# Interface variants of a minibinder against the tRNA-binding domain of methionine–tRNA ligase

Target, the tRNA-binding domain of Listeria monocytogenes serotype 4b methionine–tRNA ligase: DFDKIDLRVAEVKQVDKVKKADKLLCFQLDLGEGKLRQVLSGIAEFYQPEELIGKKVIVVSNLKPVKLRGLMSEGMILSGEKDGKLSVIEASSALPNGAKVK

Starting minibinder, 93 residues: SDLFRFLFSRANFAEFAGFFSVIAEVLGLSPEAVAEARREFLELVRRDAEKYGYPEVSDDPDANIDLYARLGGHGEELRRSARELLRRMRRRQ

Modelled complex:
């Protein structure tokens, strides 16, 4: 099951709120690909965009892109939840952008 | 499985619903099974939307994204049902 999903470390370079989609944030992620990857995530109620800049997150990187609220999303960011609190799952700053998680 | 828990967490549910067919395909469902699973998933969404009084559900997943986020926040029942649907469809193959 995990072998079918490609998990990569990505650095958050930019985050914007999504117009008319108050639950979504739009991320520009650096996976070491030479260009940023756009990913939408439903965590807007838990974060202000500026809190996320520079974090290293874990991304499902091998999904065909889909359109969400008129914007293309090229992956999913991993989050965890406990006791009503949600957080992105962060990778060590020692791991390079694009590092495989296994 | 932990993969299904991750894919169907509250935070990821809107994206999961938007990626539904792509995720089903990655998990190994045939094109017919993906189409069937998607129809059944939309029926689950419609029942919950009616239960909680949300507006009409669109057939276009792009248009439903905020609805998916709101429904995912009403508890684990819809998310659990979606997990079980994919597990059942995988097993039948």

The site consisted mainly of target strands and adjoining loops. Binder helix 2 placed F19 against target L63, V66 and M76, with E15 hydrogen-bonded to target S41 and E25 paired with target K64. Helix 1 met target F2 and I5, while helix 4 lay against target A21–L24 and K67–G70.

All structures and effects on binding were computational predictions, and none was measured. Each variant was made from, and compared with, the best design at that point, termed the parent sequence. Residues are the binder's unless assigned to the target.

## Helix 2, the preceding loop and position 62

R10H+V22Q+L27D was predicted to be a far worse binder and was set aside. In the parent, loop residue R10 lay against target E81, V22 rested on target L63 and K64, and L27 grazed target K4. The variant could not be placed reliably, so its contacts were unknown. Making two hydrophobic positions of helix 2 polar may have been costly, but the mutations were not separated.

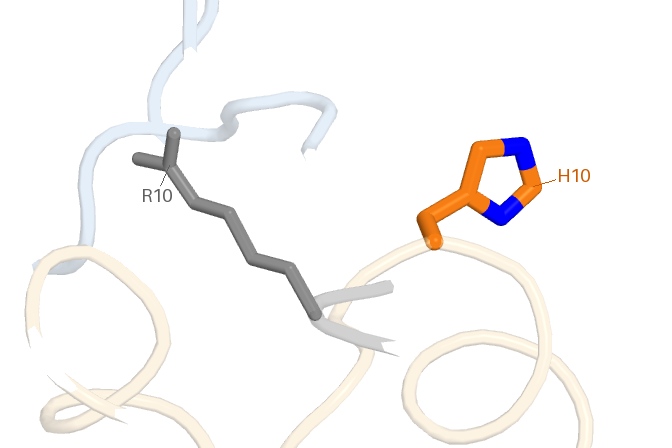
R10H with the parent superposed on the variant pose, the old side chain in gray and the new in orange; target residues, blue in close-ups, are too distant to be drawn. Only one of the repeated predictions is pictured each time, with dashes for its possible hydrogen bonds; the text counts only contacts that most of the models share.

N12L was predicted to be highly detrimental to binding relative to the parent sequence. N12, in the loop before helix 2, had only brushed target M76, I77 and S79, yet leucine left no dependable binding mode. Such light contacts did not explain the loss. Asparagine often stabilizes turns and helix starts, so its role may have been structural.

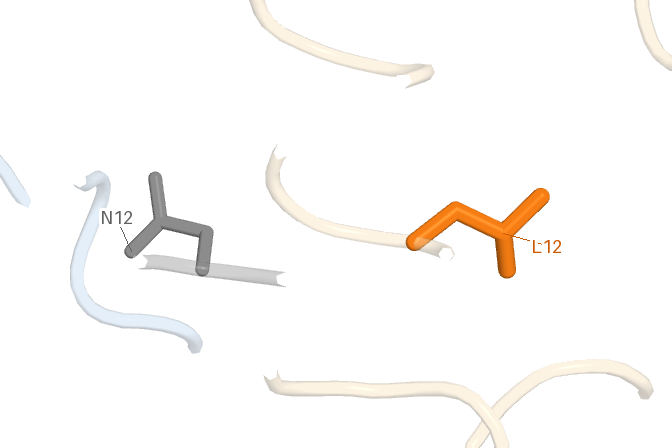
N12L with the parent superposed on the variant pose and no target residue within drawing distance.

With L3V+D62L, modelled target engagement was comparable to that of the parent, which was retained. In helix 1, V3 gave up the contacts of L3 with target D1, F2 and I5. In helix 4, D62 had hydrogen-bonded to the backbone of target R69 and G70; L62 instead lay against target K20 and R69, bonding to the latter through its own backbone. New contacts elsewhere, including F4 with target F2, may have compensated.

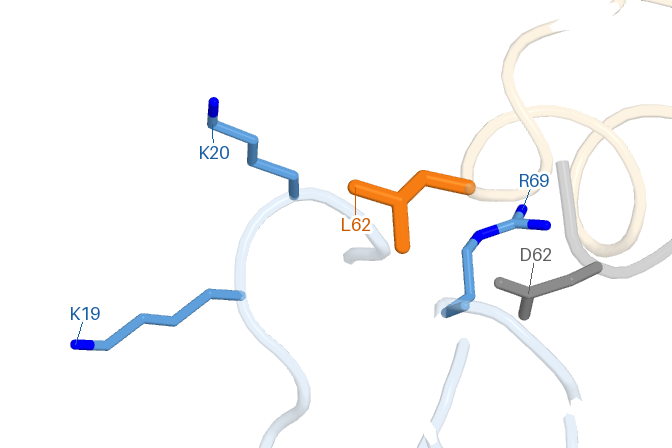
D62L with target K19, K20 and R69, the parent superposed on the variant pose.

The D2Y+L7F+D62Y variant was dropped, with much weaker binding predicted. Neither D2, near the N terminus, nor L7, in helix 1, had touched the target consistently, whereas D62 had engaged target K67–G70. No credible complex emerged. Since L62 had been tolerated alongside V3, loss of the aspartate seemed an incomplete explanation, and aromatic bulk at any of these positions may have contributed.

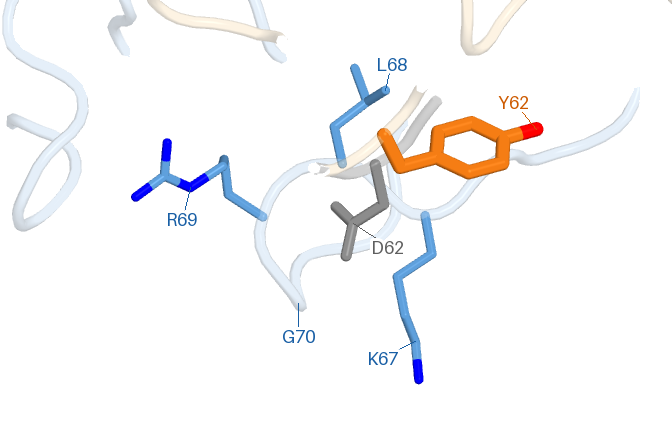
D62Y with target K67, L68, R69 and G70.

Carrying S1Y+E15D+D66T, the design was expected to bind far more weakly than the parent. S1 had no stable target contact, and D66, in helix 4, sat on target A21 near the like charge of target D22. E15 had hydrogen-bonded to target S41 and the backbone of target G42. The shorter aspartate might not reach these partners, although the variant's uncertain placement and accompanying mutations left the cause open.

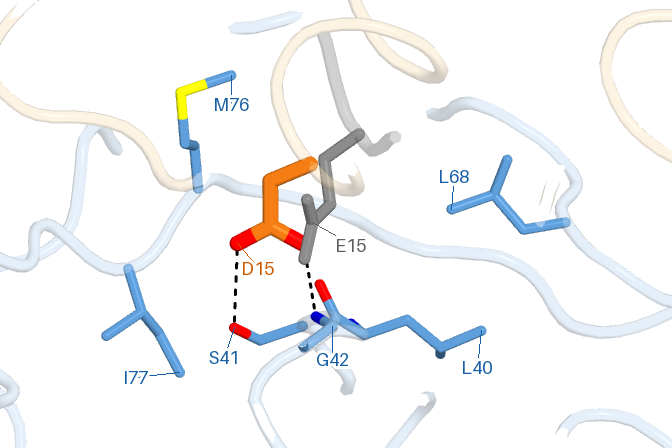
E15D with target L40, S41, G42, L68, M76 and I77.

## The flanking helices and the loops bearing target K23 and K64

V22S+A69L was predicted to be a far better binder and became the parent sequence. S22 preserved the valine's packing against target L63 and K64 and added a hydrogen bond to the latter's backbone. In helix 4, L69 reached target L24 as well as target K23, which alanine had already touched. Meanwhile, D66 no longer sat close to target D22. A small hydroxyl beside exposed backbone and a longer hydrophobic side chain both plausibly helped, but neither was tested alone.

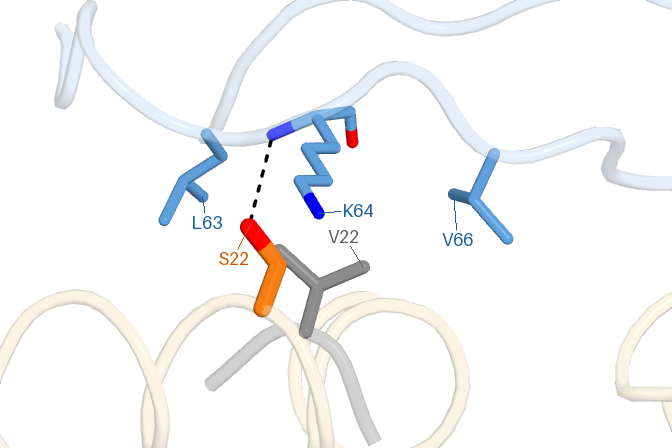
V22S with target L63, K64 and V66.

F6L+R10A+G18A reduced predicted target engagement relative to this new parent. F6, in helix 1, had lain against target L78 and I89, whereas L6 met target F2. A10 replaced a backbone hydrogen bond to target E81 with one to target S79 and touched target L78. In helix 2, A18 packed against target L68, which glycine had only skimmed. The loss of A11 on target L86 and F19 on target P65 suggested an unfavorable shift in seating.

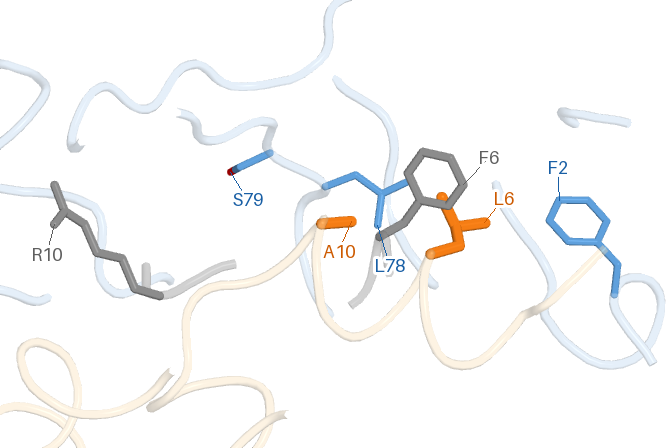
R10A and F6L with target F2, L78 and S79, the parent superposed on the variant pose.

The computed effect of F6L+G73D+R90V on binding was a slight improvement, and all three mutations were carried forward. L6 kept only glancing contact with the target L78 and I89 patch, and V90, in helix 5, lost the arginine's salt bridge to target D1. In helix 4, where G73 had no lasting contact, D73 formed a salt bridge with target K23, albeit near target E45. The new charge pair may have narrowly outweighed the losses.

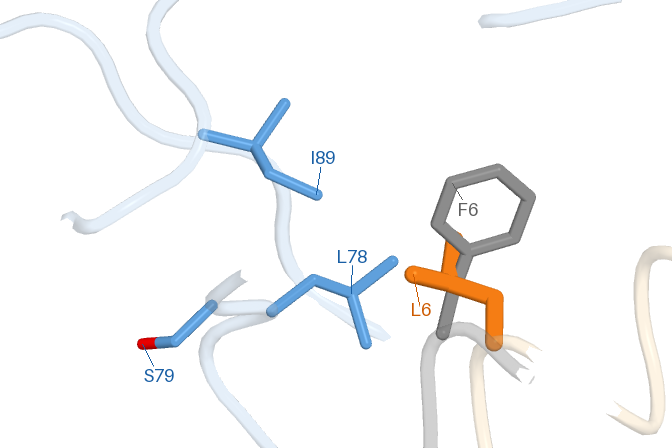
F6L with target L78, S79 and I89.

The A11Y+I65Y+L69E variant brought no clear gain or loss in predicted binding and was not adopted. Y11 extended from the loop onto target F46, E81 and L86, where alanine had made marginal contact. In helix 4, Y65 traded target L68 for target A21, and E69 kept target K23 but lost target L24. Added aromatic packing may have balanced the lost leucine contacts.

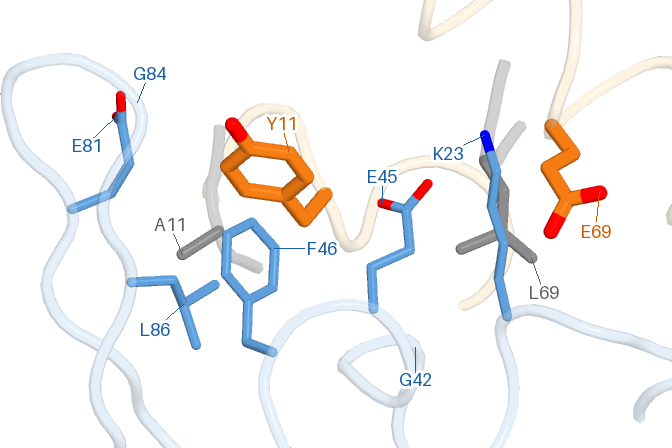
A11Y and L69E with target K23, E45, F46, E81 and L86 among the surrounding residues.

## The face of helix 2 and the target N terminus

Carrying E25W, the design was predicted to be a far weaker binder than the parent. Tryptophan still lay against target K64 but could not reproduce the glutamate's salt bridge. Packing also lapsed between S22 and target K64, P61 and target V66, and D62 and target K67, although F16 gained contact with target V60 and M76. This single mutation suggested that the charge pair helped position helix 2, or that the bulky indole displaced it.

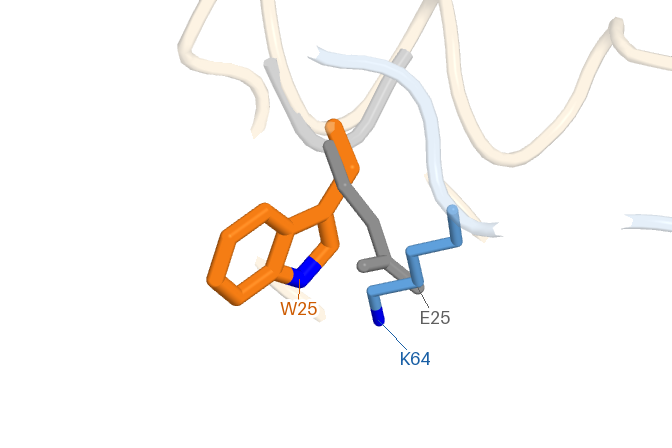
E25W with target K64.

F4L+F19H+I65A was a neutral change in predicted binding, and the parent was kept. L4 lost the phenylalanine's contact with target F2, and A65 no longer reached target L24. H19 stayed on target L63, V66 and M76, losing target S73 and G75 but hydrogen-bonding to the backbone of target K64. The smaller, polar ring thus appeared to preserve much of the role of F19 in this combination.

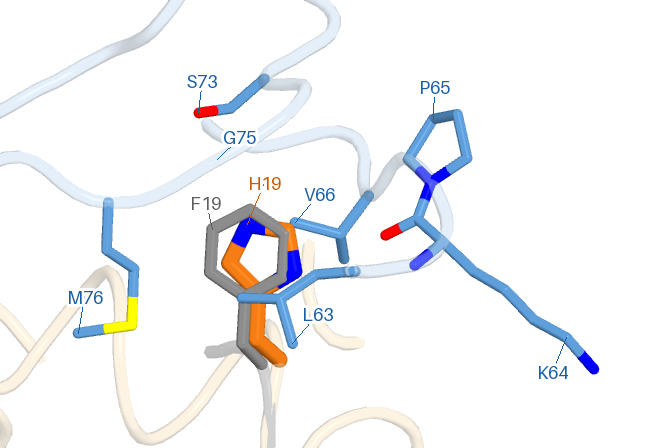
F19H with target L63–V66, S73, G75 and M76.

Relative to the parent, L3V+F4I+G28E was expected to be detrimental to binding. V3 retained target F2 and I5 and added target D1, while I4 lost target F2. In the loop after helix 2, E28 turned a marginal contact with target K4 into a salt bridge. The contacts did not readily explain the decline; adjacent β-branched residues, which favor helices less than leucine does, might have destabilized helix 1.

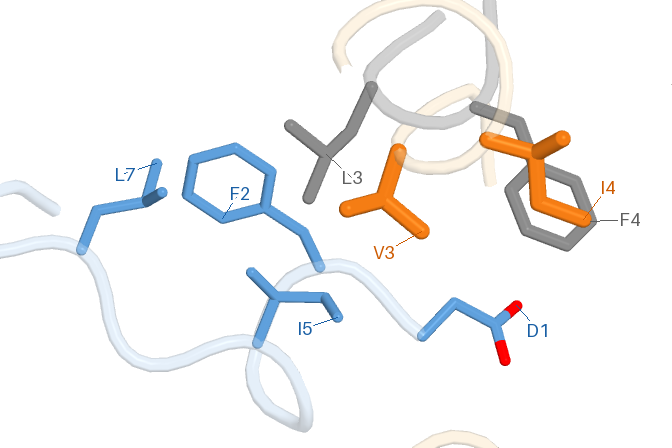
L3V and F4I with target D1, F2, I5 and L7.

S22T slightly reduced modelled target engagement. Threonine remained against target K64 but lacked the serine's hydrogen bond to that residue's backbone and its packing with target L63. V26 also lost target I5. Because both side chains carry a hydroxyl, the extra methyl group probably hindered the geometry needed for the bond.

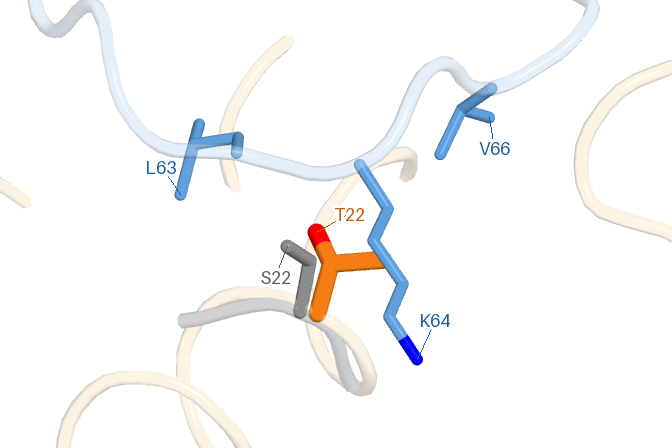
S22T with target L63, K64 and V66.

The F16A variant was kept as the new parent sequence, with better binding predicted. F16, in helix 2, had only grazed target M76, whereas the much smaller alanine packed against it. No other contact changed. Removing the ring may have let the helix settle more closely on the methionine.

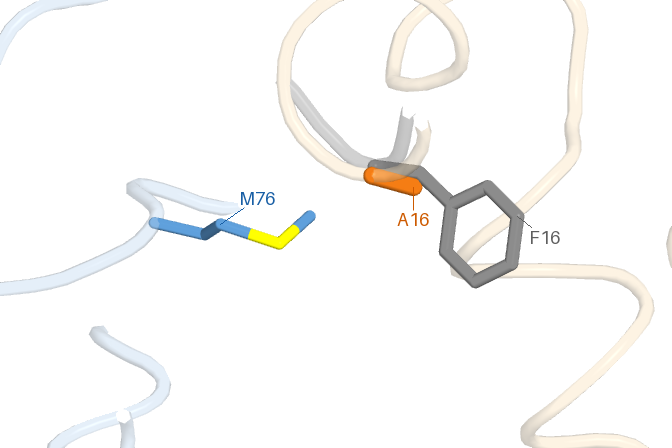
F16A with target M76.

Carrying F4L, the design was expected to bind about as well as the parent, which was left unchanged. F4 had no persistent target contact in this background, and L4 gained one with target F2. Nearby, L3 lost target F2 and L27 picked it up, suggesting that hydrophobic contacts were redistributed without net benefit.

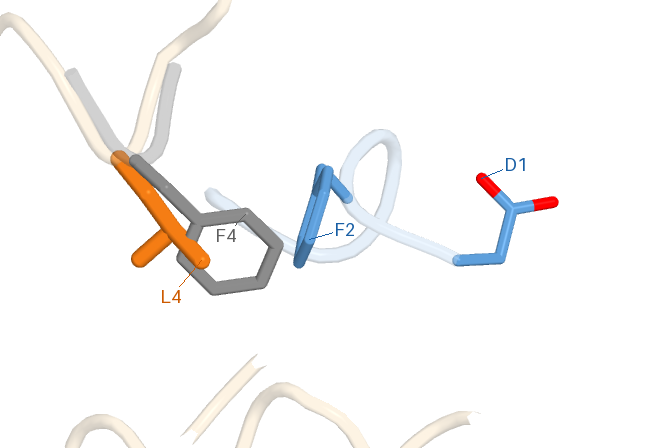
F4L with target D1 and F2.

## The interface as a whole

The best design carried F6L+F16A+V22S+A69L+G73D+R90V. Its interface was modelled with confidence, and its predicted binding was far better than that of the starting design.

Final sequence: SDLFRLLFSRANFAEAAGFFSSIAEVLGLSPEAVAEARREFLELVRRDAEKYGYPEVSDDPDANIDLYLRLGDHGEELRRSARELLRRMVRRQ

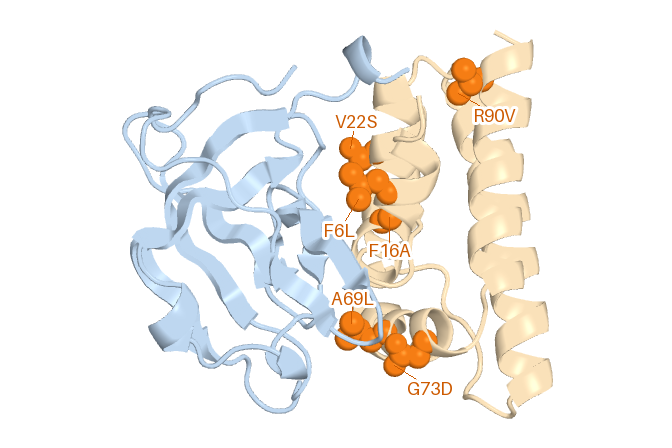
The final complex, with the target in pale blue, the binder in pale orange and side chains differing from the start as orange spheres.

The predictions favored a closely seated helix 2, with a ring at position 19 against target L63, V66 and M76, and a small side chain at 16. Polar groups surrounded this patch: glutamate at 15 reaching the backbone of target G42, serine at 22 bonding to the backbone of target K64, and glutamate at 25 pairing with that lysine. Asparagine was preferred to leucine at 12, where it finally bonded to the backbone of target S79. On helix 4, the favored variants placed leucine at 69 against target K23 and L24 and aspartate at 73 beside target K23, although neither mutation was isolated. Positions 4, 62 and 65 tolerated some substitution.

The predictions most clearly disfavored replacing N12 with leucine or E25 with tryptophan, followed by aromatic bulk at 16 and, mildly, threonine at 22. Shortening E15, introducing Q22 with D27, adding aromatics at 2, 7 and 62, and placing β-branched residues at both 3 and 4 also accompanied weaker predicted binding, but were examined only in combinations.